Scientist: How does an antibody grip a surface where charged side chains sit among greasy ones and exposed backbone? That is the problem posed by this DUF1737 domain-containing protein from Sphingomonadales.

The target sequence is: MHETPDNRPIYRLLTGKDDRAFCERVSEALSQGWRLYGSPSMTYDGGMDCIKVAQAVVWHGADVVK

The starting antibody Fv is: VH: EVQLVESGGGLVQPGGSLRLSCAASGFTFNSNAMHWVRQAPGKGLEWVASIIPKYSIISYADSVKGRFTISADTSKNTAYLQMNSLRAEDTAVYYCARRDNSYDYSGTYTNREYWGQGTLVTVSS VL: DIQMTQSPSSLSASVGDRVTITCRASQSVINIYVAWYQQKPGKAPKLLIYSNDLLQSGVPSRFSGSRSGTDFTLTISSLQPEDFATYYCQQTDKNMIKTFGQGTKVELK

Here is the predicted structure of the unmutated complex.
């Protein structure tokens, strides 16, 4: 069963600034039952002049390994 | 409130050294870049160097590579510009600048850019 | 490094005029981000436009930025008395290398 909070797809790519708020968003997702999928990615955003980050999460009941 | 304060400017002979400081208050050093920009008297703006303090990611203008070193001390919320082998053409007002991207209390995403008032460096015999 | 050729170097205008300032990048690359600055004598520069066309908070909507290929344009739709100043474009590339244009002085006719 793949019912997720707020009827979201089983995969999410969380993106944002490299700051506390982003860490809190990822932590909230984990507390709801999402699992980290892969390592975080970072890049310099020349338009915003800062580091941008991304972290994939998957719903804990969605075993998509393979 | 966010402030940037430059210090360390002054008169120096050619070949000499100076260290500029850019003290930041009202935020913690993070993943935003800090910049040094200079302006010679009566001239335009010239970017000098940038650092992302959290990761020590650094870039320099070609005109200063090998002579200037940018650094940051995150525990002091301060960026530095070590200027060695100074030349007359390095005479300028030196500004530090930084953006800060945040949400305000209404949830609106905002981009702010802060500049110091500048510190004068004069390289002259 | 990407060079930014800014034009004109100066212009005279009257209050109410539409003013256009152009910067041309020396290379056609996708990841050029241009900012526009205003500077008045004795003051630090003030950011007007970032990321090519995004208006900085607190900047009047008469200012706008645009891009066409290697040409980047700042437009002031109706010049106001406080807009007489020097304007600079600045590019930032993916490697955090920055380049300013030479500046455009906007003077009262």
């Amino acid at each position: 069963m793949h019912e997720t909070p707020d009827n979201r797809p089983i995969y999410r790519l969380l993106t944002g600034k490299d700051d506390r708020a982003f860490c809190e968003r990822v932590s909230e997702a984990l507390s709801q039952g999402w699992r980290l999928y892969g390592s975080p990615s970072m890049t310099y955003d020349g338009g915003m002049d800062c580091i941008k980050v991304a972290q994939a999460v998957v719903w804990h009941g969605a075993d998509v390994v393979k | 409130e966010v402030q940037l304060v430059e210090s360390g400017g002054g008169l120096v002979q050619p070949g000499g050294s100076l260290r500029l400081s850019c003290a930041a208050s009202g935020f913690t050093f993070n993943s935003n870049a800090m910049h040094w920009v200079r302006q010679a008297p009566g001239k335009g703006l010239e970017w000098v160097a940038s650092i992302i303090p959290k990761y020590s990611i650094i870039s320099y203008a070609d005109s200063v590579k090998g002579r200037f070193t940018i650094s940051a001390d995150t525990s002091k919320n301060t960026a530095y510009l070590q200027m060695n082998s100074l030349r007359a053409e390095d005479t300028a007002v030196y500004y530090c600048a930084r953006r800060d991207n945040s949400y305000d209390y209404s949830g609106t995403y905002t981009n702010r850019e802060y500049w110091g008032q500048g510190t004068l460096v004069t390289v002259s015999s | 490094d990407i060079q930014m050729t800014q034009s004109p170097s100066s212009l005279s205008a009257s209050v109410g005029d539409r003013v256009t300032i152009t910067c041309r990048a020396s290379q056609s690359v996708i990841n050029i981000y241009v900012a526009w600055y205003q500077q008045k004598p004795g003051k630090a520069p003030k950011l007007l436009i970032y990321s090519n066309d995004l208006l900085q908070s607190g900047v009047p909507s008469r200012f706008s930025g645009s891009r066409s290929g290697t040409d980047f344009t700042l437009t002031i739709s109706s010049l106001q008395p406080e807009d007489f100043a020097t304007y600079y474009c600045q590019q930032t590339d993916k490697n955090m290398i920055k380049t300013f244009g030479q500046g455009t002085k906007v003077e009262l006719k």

Colleague: Its polar groups need partners as they leave water, and its nonpolar ones need cover. Nothing here has been made or tested; all structures and binding effects are predictions. Numbering is sequential along each chain, with H: for heavy, L: for light and no prefix for the target.

Scientist: What comes of H:Tyr109 to Asp with L:Asp93 to Asn?

Colleague: Predicted affinity holds steady, so the starting design remains the baseline. Position H:109, in CDR-H3, loses its contact with Met48, while L:93 grazes Tyr44 either way.

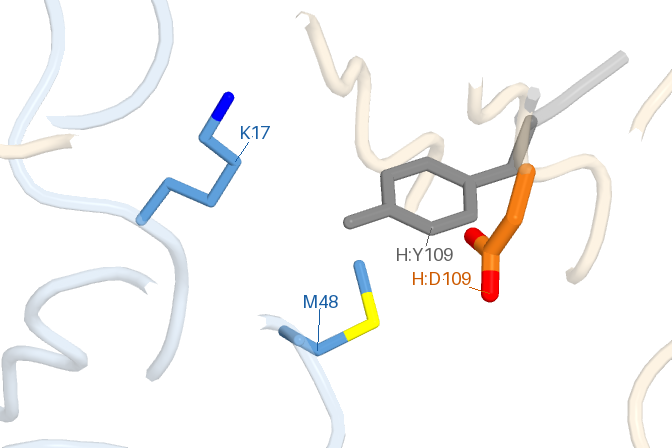
H:Tyr109 to Asp near Lys17 and Met48, with the old side chain gray, the new one orange and target residues blue. Dashes in these pictures mark polar contacts in a single prediction; the text counts only contacts that most of the models share.

Scientist: And H:Phe29 to Glu with H:Tyr105 to Ser?

Colleague: The pair is predicted to boost binding and becomes the baseline. Neither aromatic residue had a steady target contact, nor does the serine. H:Glu29 lies near the like-charged Asp19, and hydrogen bonds to Asp18 and Lys17 disappear elsewhere, so the contacts leave the gain unexplained.

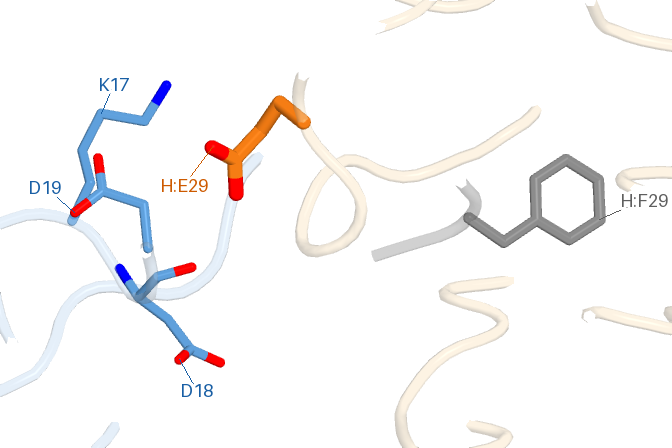
H:Phe29 to Glu near Lys17, Asp18 and Asp19, with the old binder overlaid on the new pose.

Scientist: What about H:Lys54 to Asp, H:Tyr55 to Met and L:Tyr50 to Trp?

Colleague: Predicted affinity decreases. In CDR-H2, the lysine's salt bridge and the tyrosine's hydrogen bond to Asp18 both vanish, and methionine keeps only the Met42 contact. L:50, a framework position, still meets Met48. Stripping Asp18 of partners is a plausible cause.

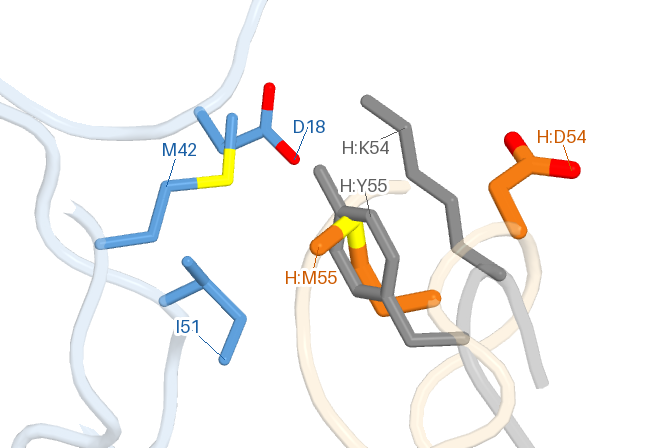
H:Tyr55 to Met and H:Lys54 to Asp beside Asp18, Met42 and Ile51.

Scientist: How do H:Asn32 to Trp and L:Met96 to Phe fare?

Colleague: By the model, binding is about as likely as before, and the baseline stands. Tryptophan gives up asparagine's hydrogen bond to the Asp49 backbone, while phenylalanine takes over methionine's contact with Tyr44.

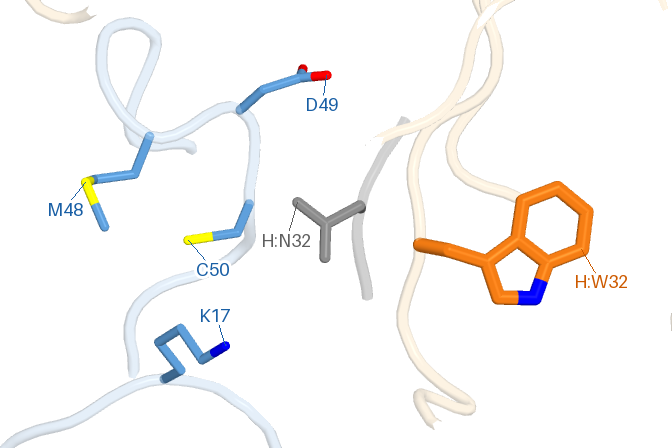
H:Asn32 to Trp near Lys17, Met48, Asp49 and Cys50.

Scientist: Suppose we take H:Ser31 to Arg and H:Arg99 to Gln.

Colleague: That is predicted to destabilize the complex. The serine, in CDR-H1, hydrogen-bonds to the backbones of Asp18 and Ile51; arginine merely rests against Asp19. In CDR-H3, glutamine trades the Gly47 backbone bond for one to Met48 and removes a positive charge beside Asp49. Either substitution could be responsible.

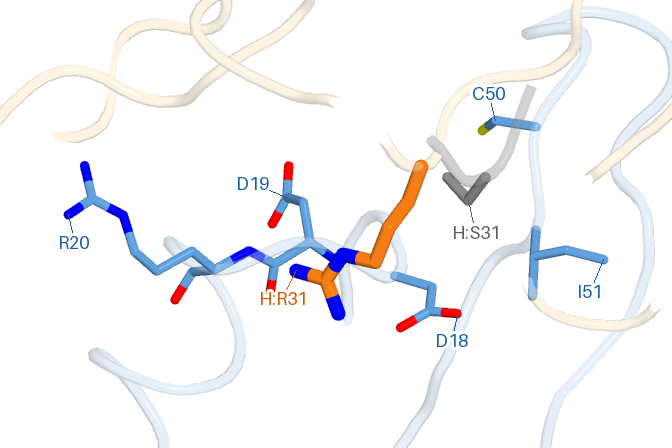
H:Ser31 to Arg near Asp18, Asp19, Arg20, Cys50 and Ile51.

Scientist: What happens with H:Glu29 to Arg, H:His35 to Asp and H:Ile57 to Pro?

Colleague: Predicted affinity decreases sharply. H:Arg29 faces the positive Lys17, and H:Asp35 puts a negative charge by Asp49, where histidine offered a hydrogen bond. Proline loses a faint touch on Ile51. Repulsion probably contributes, though proline may also strain the backbone.

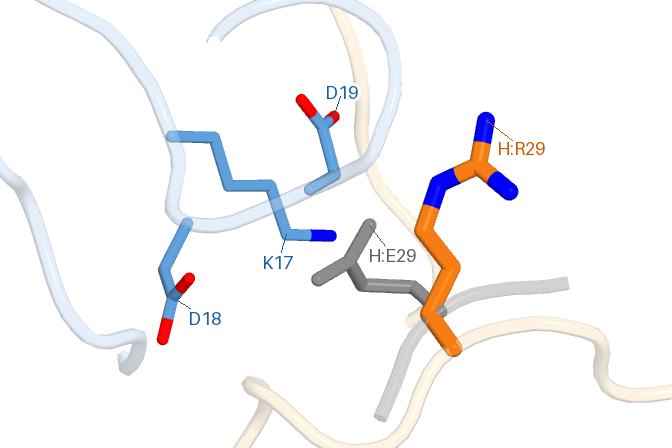
H:Glu29 to Arg near Lys17, Asp18 and Asp19.

Scientist: And H:Asn30 to Gly alone?

Colleague: Predicted binding is essentially unchanged, so it isn't kept. Neither residue makes steady contact with the target.

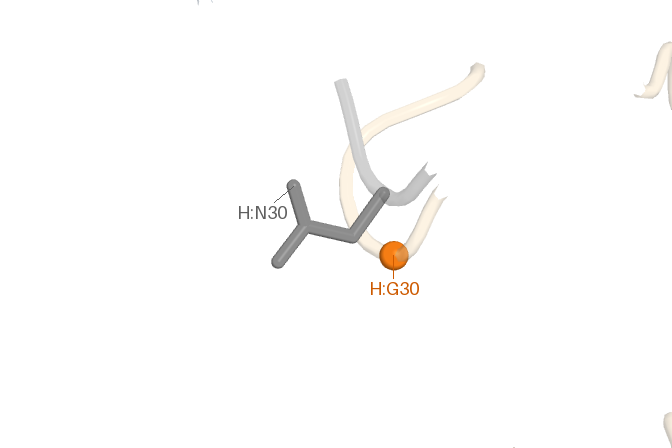
H:Asn30 to Gly, with no target residue close enough to show.

Scientist: What of H:Thr108 to Ser with L:Ile97 to Val?

Colleague: The complex is predicted to be about as stable, leaving the baseline in place. Both substitutions trim side chains that don't engage the target, although H:Ser31 loses its backbone bond to Ile51.

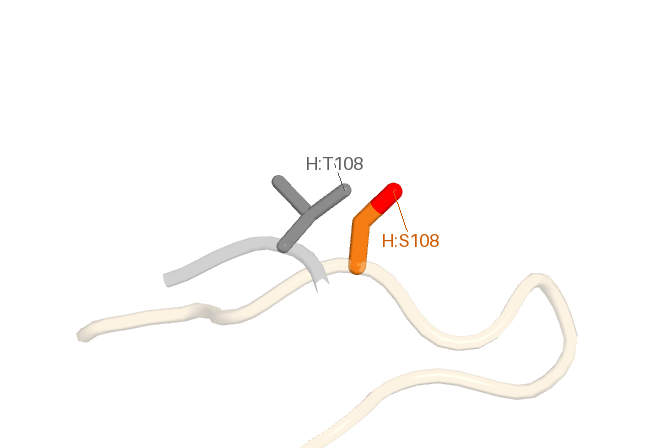
H:Thr108 to Ser, with no target residue within drawing range.

Scientist: How about H:Tyr55 to Leu with L:Met96 to Leu?

Colleague: This candidate is less likely to bind, by the model. L:96 still touches Tyr44. H:Leu55 lies against Met42, Thr43, Tyr44 and Ile51 but, like methionine earlier, cannot hydrogen-bond to Asp18, and H:Ser31 lets go of Asp18 too. Extra packing seems a poor substitute for that polar grip.

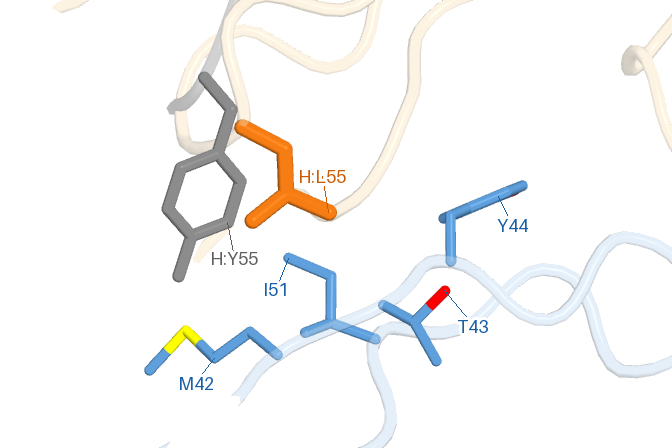
H:Tyr55 to Leu beside Met42, Thr43, Tyr44 and Ile51, with the old binder overlaid on the new pose.

Scientist: Consider H:Tyr109 to Pro, L:Ser51 to Lys and L:Met96 to Trp.

Colleague: They are predicted to diminish binding greatly. Yet the Met48, Gly47 and Tyr44 contacts survive, and the lysine adds a salt bridge to Asp45. Proline's rigidity or tryptophan's bulk might be costly, but the contacts don't show why.

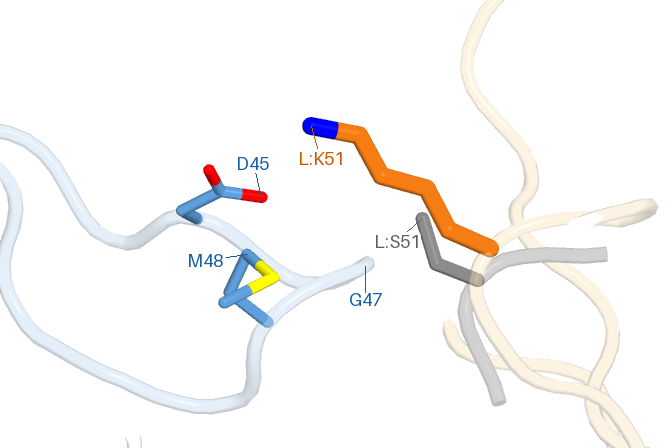
L:Ser51 to Lys near Asp45, Gly47 and Met48.

Scientist: What does H:Tyr109 to Thr do by itself?

Colleague: Predicted affinity increases, making this the baseline. Threonine keeps the Met48 contact, and H:Asn101 gains hydrogen bonds to Lys17 and the Met48 backbone. The smaller residue may let CDR-H3 settle better, but those bonds also appear in the proline-containing candidates, so they cannot guarantee a gain.

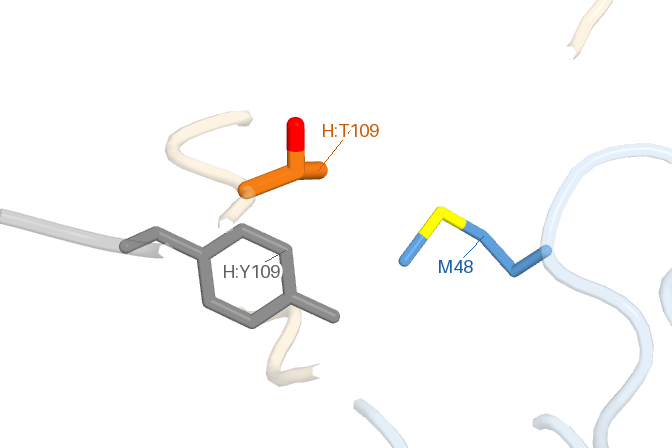
H:Tyr109 to Thr beside Met48, with the old binder overlaid on the new pose.

Scientist: And H:Ser105 to Arg, L:Thr92 to Ile and L:Asp93 to Asn?

Colleague: Predicted affinity scarcely moves, and none is kept. H:Ser105 by now hydrogen-bonds to Arg25 and the Thr15 backbone; arginine exchanges these for a salt bridge to Glu28 and a like charge near Arg25. L:Ile92 adds Gly46 to its Tyr44 contact, and L:93 stays marginal. Gains and losses may cancel.

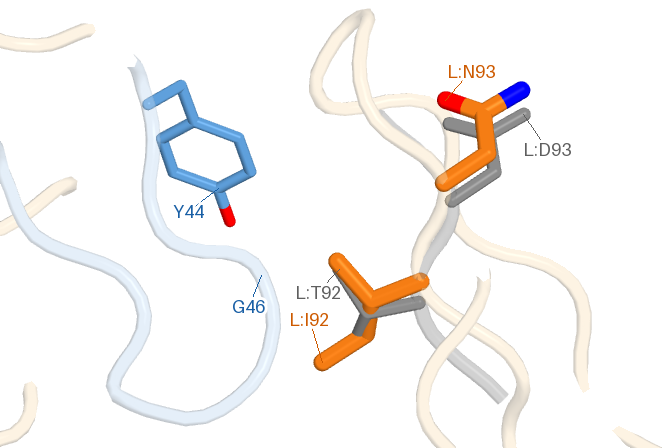
L:Thr92 to Ile and L:Asp93 to Asn near Tyr44 and Gly46.

Scientist: What follows from H:Ser31 to Lys, H:Arg99 to Tyr and L:Tyr50 to Ile?

Colleague: The set is predicted to destabilize the complex severely. Lysine only brushes Asp18, losing serine's backbone bonds, and tyrosine abandons Gly47 and Asp49, though isoleucine still meets Met48. The antibody shifts, and H:Asn32 and H:Ala33 release the Asp49 backbone. This suggests H:Ser31, H:Arg99 or both help seat it.

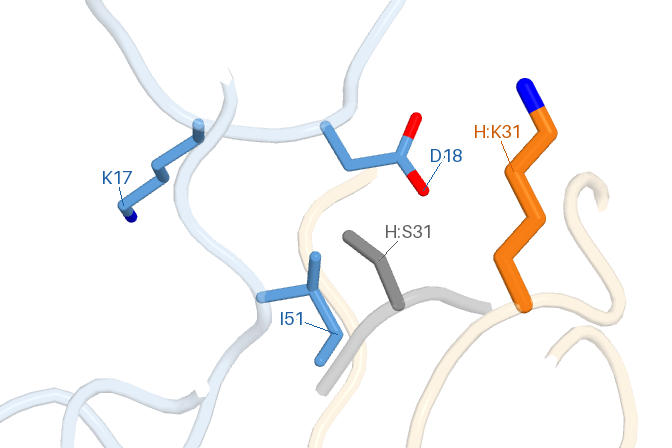
H:Ser31 to Lys near Lys17, Asp18 and Ile51.

Scientist: Take H:Glu29 to Asp, H:Ser105 to Glu and H:Asn111 to Ser.

Colleague: The model makes binding less likely. H:Asp29 gains a salt bridge to Lys17 but sits near the negative Asp19, which glutamate was touching. H:Glu105 loses serine's bonds to Thr15 and Arg25 with nothing in return, which may contribute. H:111 stays clear of the target.

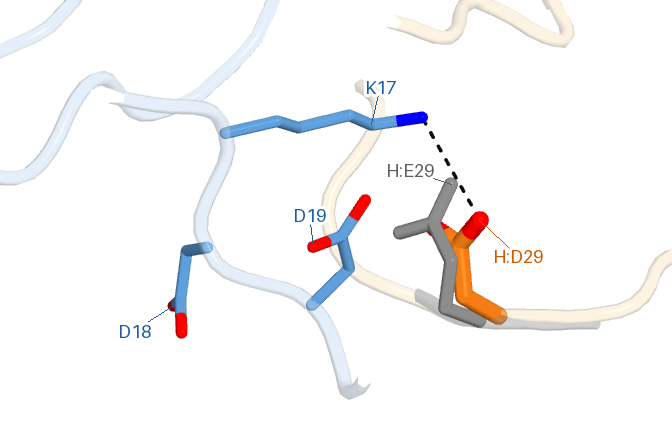
H:Glu29 to Asp near Lys17, Asp18 and Asp19.

Scientist: What about H:His35 to Gln, H:Pro53 to Met and H:Tyr103 to Phe?

Colleague: Together they are predicted to stabilize the complex, and they enter the baseline. H:Phe103 keeps tyrosine's contacts with Gly16, Met48 and Lys52, adds Cys50 and Lys17, and bonds backbone to backbone with Lys17. Shedding the hydroxyl may let the ring nestle closer, though its effect isn't isolated. Glutamine drops histidine's bond to Asp49, and H:53 makes no steady contact either way.

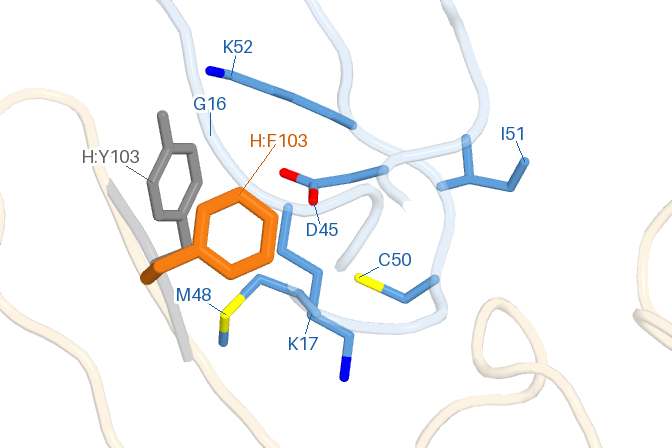
H:Tyr103 to Phe among Gly16, Lys17, Asp45, Met48, Cys50, Ile51 and Lys52.

Scientist: And H:Asn32 to Tyr with H:Ala33 to Val?

Colleague: Predicted affinity decreases steeply. Tyrosine keeps the hydrogen bond to Lys17 but leaves Cys50, while valine touches Asp49 without alanine's backbone bond. H:Ser31 also loses Ile51. Since tryptophan at H:32 was tolerated in an earlier candidate, crowding by the branched valine is a reasonable suspect.

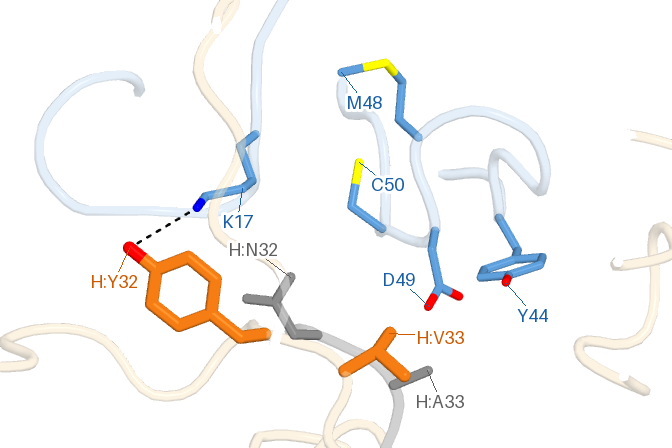
H:Asn32 to Tyr and H:Ala33 to Val near Lys17, Tyr44, Met48, Asp49 and Cys50.

Scientist: How does L:Ser51 to Tyr fare?

Colleague: Predicted binding stays level, so serine remains. Tyrosine extends this CDR-L2 contact from Gly47 to Met48 and hydrogen-bonds to Asp45, but L:Lys98 loses its bond to Tyr44, perhaps offsetting that.

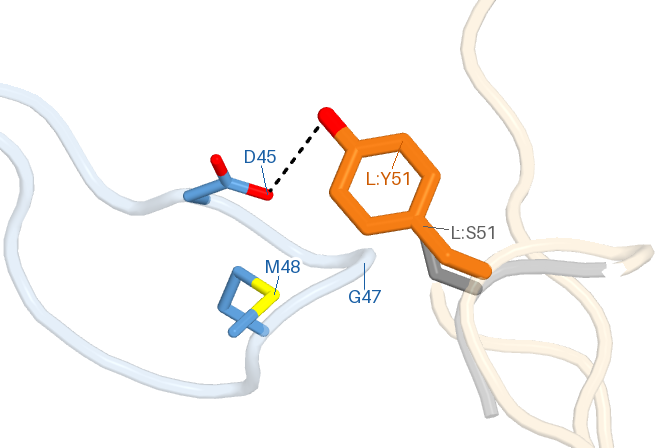
L:Ser51 to Tyr beside Asp45, Gly47 and Met48.

Scientist: What about H:Ser31 to Gly with L:Tyr33 to Gln?

Colleague: These are predicted to diminish binding. Glycine keeps the backbone bond to Ile51 but loses Asp18, and H:Phe103 loses its backbone bond to Lys17. Glutamine still covers Gly46 and Gly47, so the missing serine side chain seems the likelier cause.

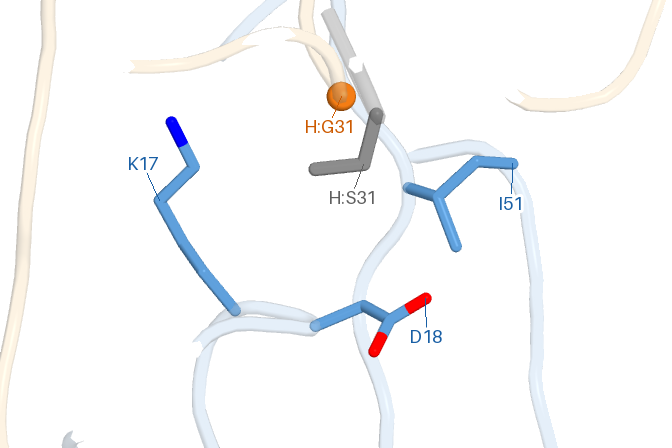
H:Ser31 to Gly near Lys17, Asp18 and Ile51.

Scientist: Which design comes out best overall?

Colleague: The one carrying H:Glu29, H:Gln35, H:Met53, H:Phe103, H:Ser105 and H:Thr109. Its predicted affinity is far above the starting design's, with moderate confidence in the modelled interface.

Its sequence is: VH: EVQLVESGGGLVQPGGSLRLSCAASGFTENSNAMQWVRQAPGKGLEWVASIIMKYSIISYADSVKGRFTISADTSKNTAYLQMNSLRAEDTAVYYCARRDNSFDSSGTTTNREYWGQGTLVTVSS VL: DIQMTQSPSSLSASVGDRVTITCRASQSVINIYVAWYQQKPGKAPKLLIYSNDLLQSGVPSRFSGSRSGTDFTLTISSLQPEDFATYYCQQTDKNMIKTFGQGTKVELK

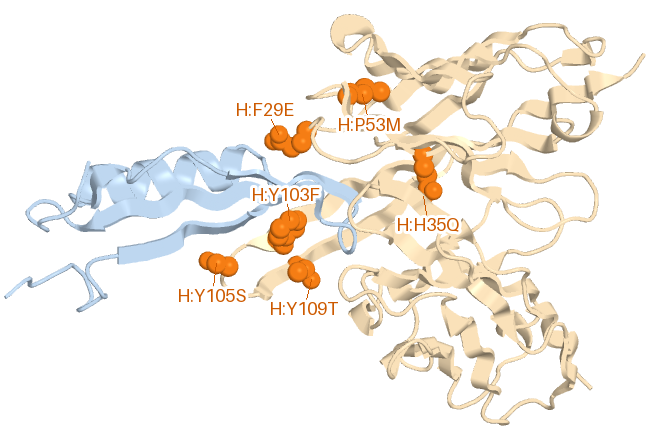
The final complex, with the target pale blue, the binder pale orange and side chains that differ from the start as orange spheres.

Scientist: So what does this target want from a binder?

Colleague: The predictions favor hydrogen-bond donors and positive charge around its aspartates: H:Ser31, H:Lys54 and H:Tyr55 at Asp18, and H:Arg99 and L:Lys98 at Asp49. They favor small residues at H:31 and H:33, where backbone meets backbone at Ile51 and Asp49. In CDR-H3, they favor phenylalanine at H:103 between Lys17 and Met48, polar H:Asn101 and H:Ser105 for hydrogen bonds, and threonine over tyrosine at H:109. H:Ile52 and the light chain supply cover for Tyr44 through Met48.

They disfavor candidates that remove Asp18's partners, replace H:Ser31 or H:Arg99, enlarge H:Ala33, put an acid beside Asp49 or introduce proline at H:57 or H:109. Those warnings come from combined substitutions, so individual blame is uncertain, and an added salt bridge is no assurance of better predicted binding.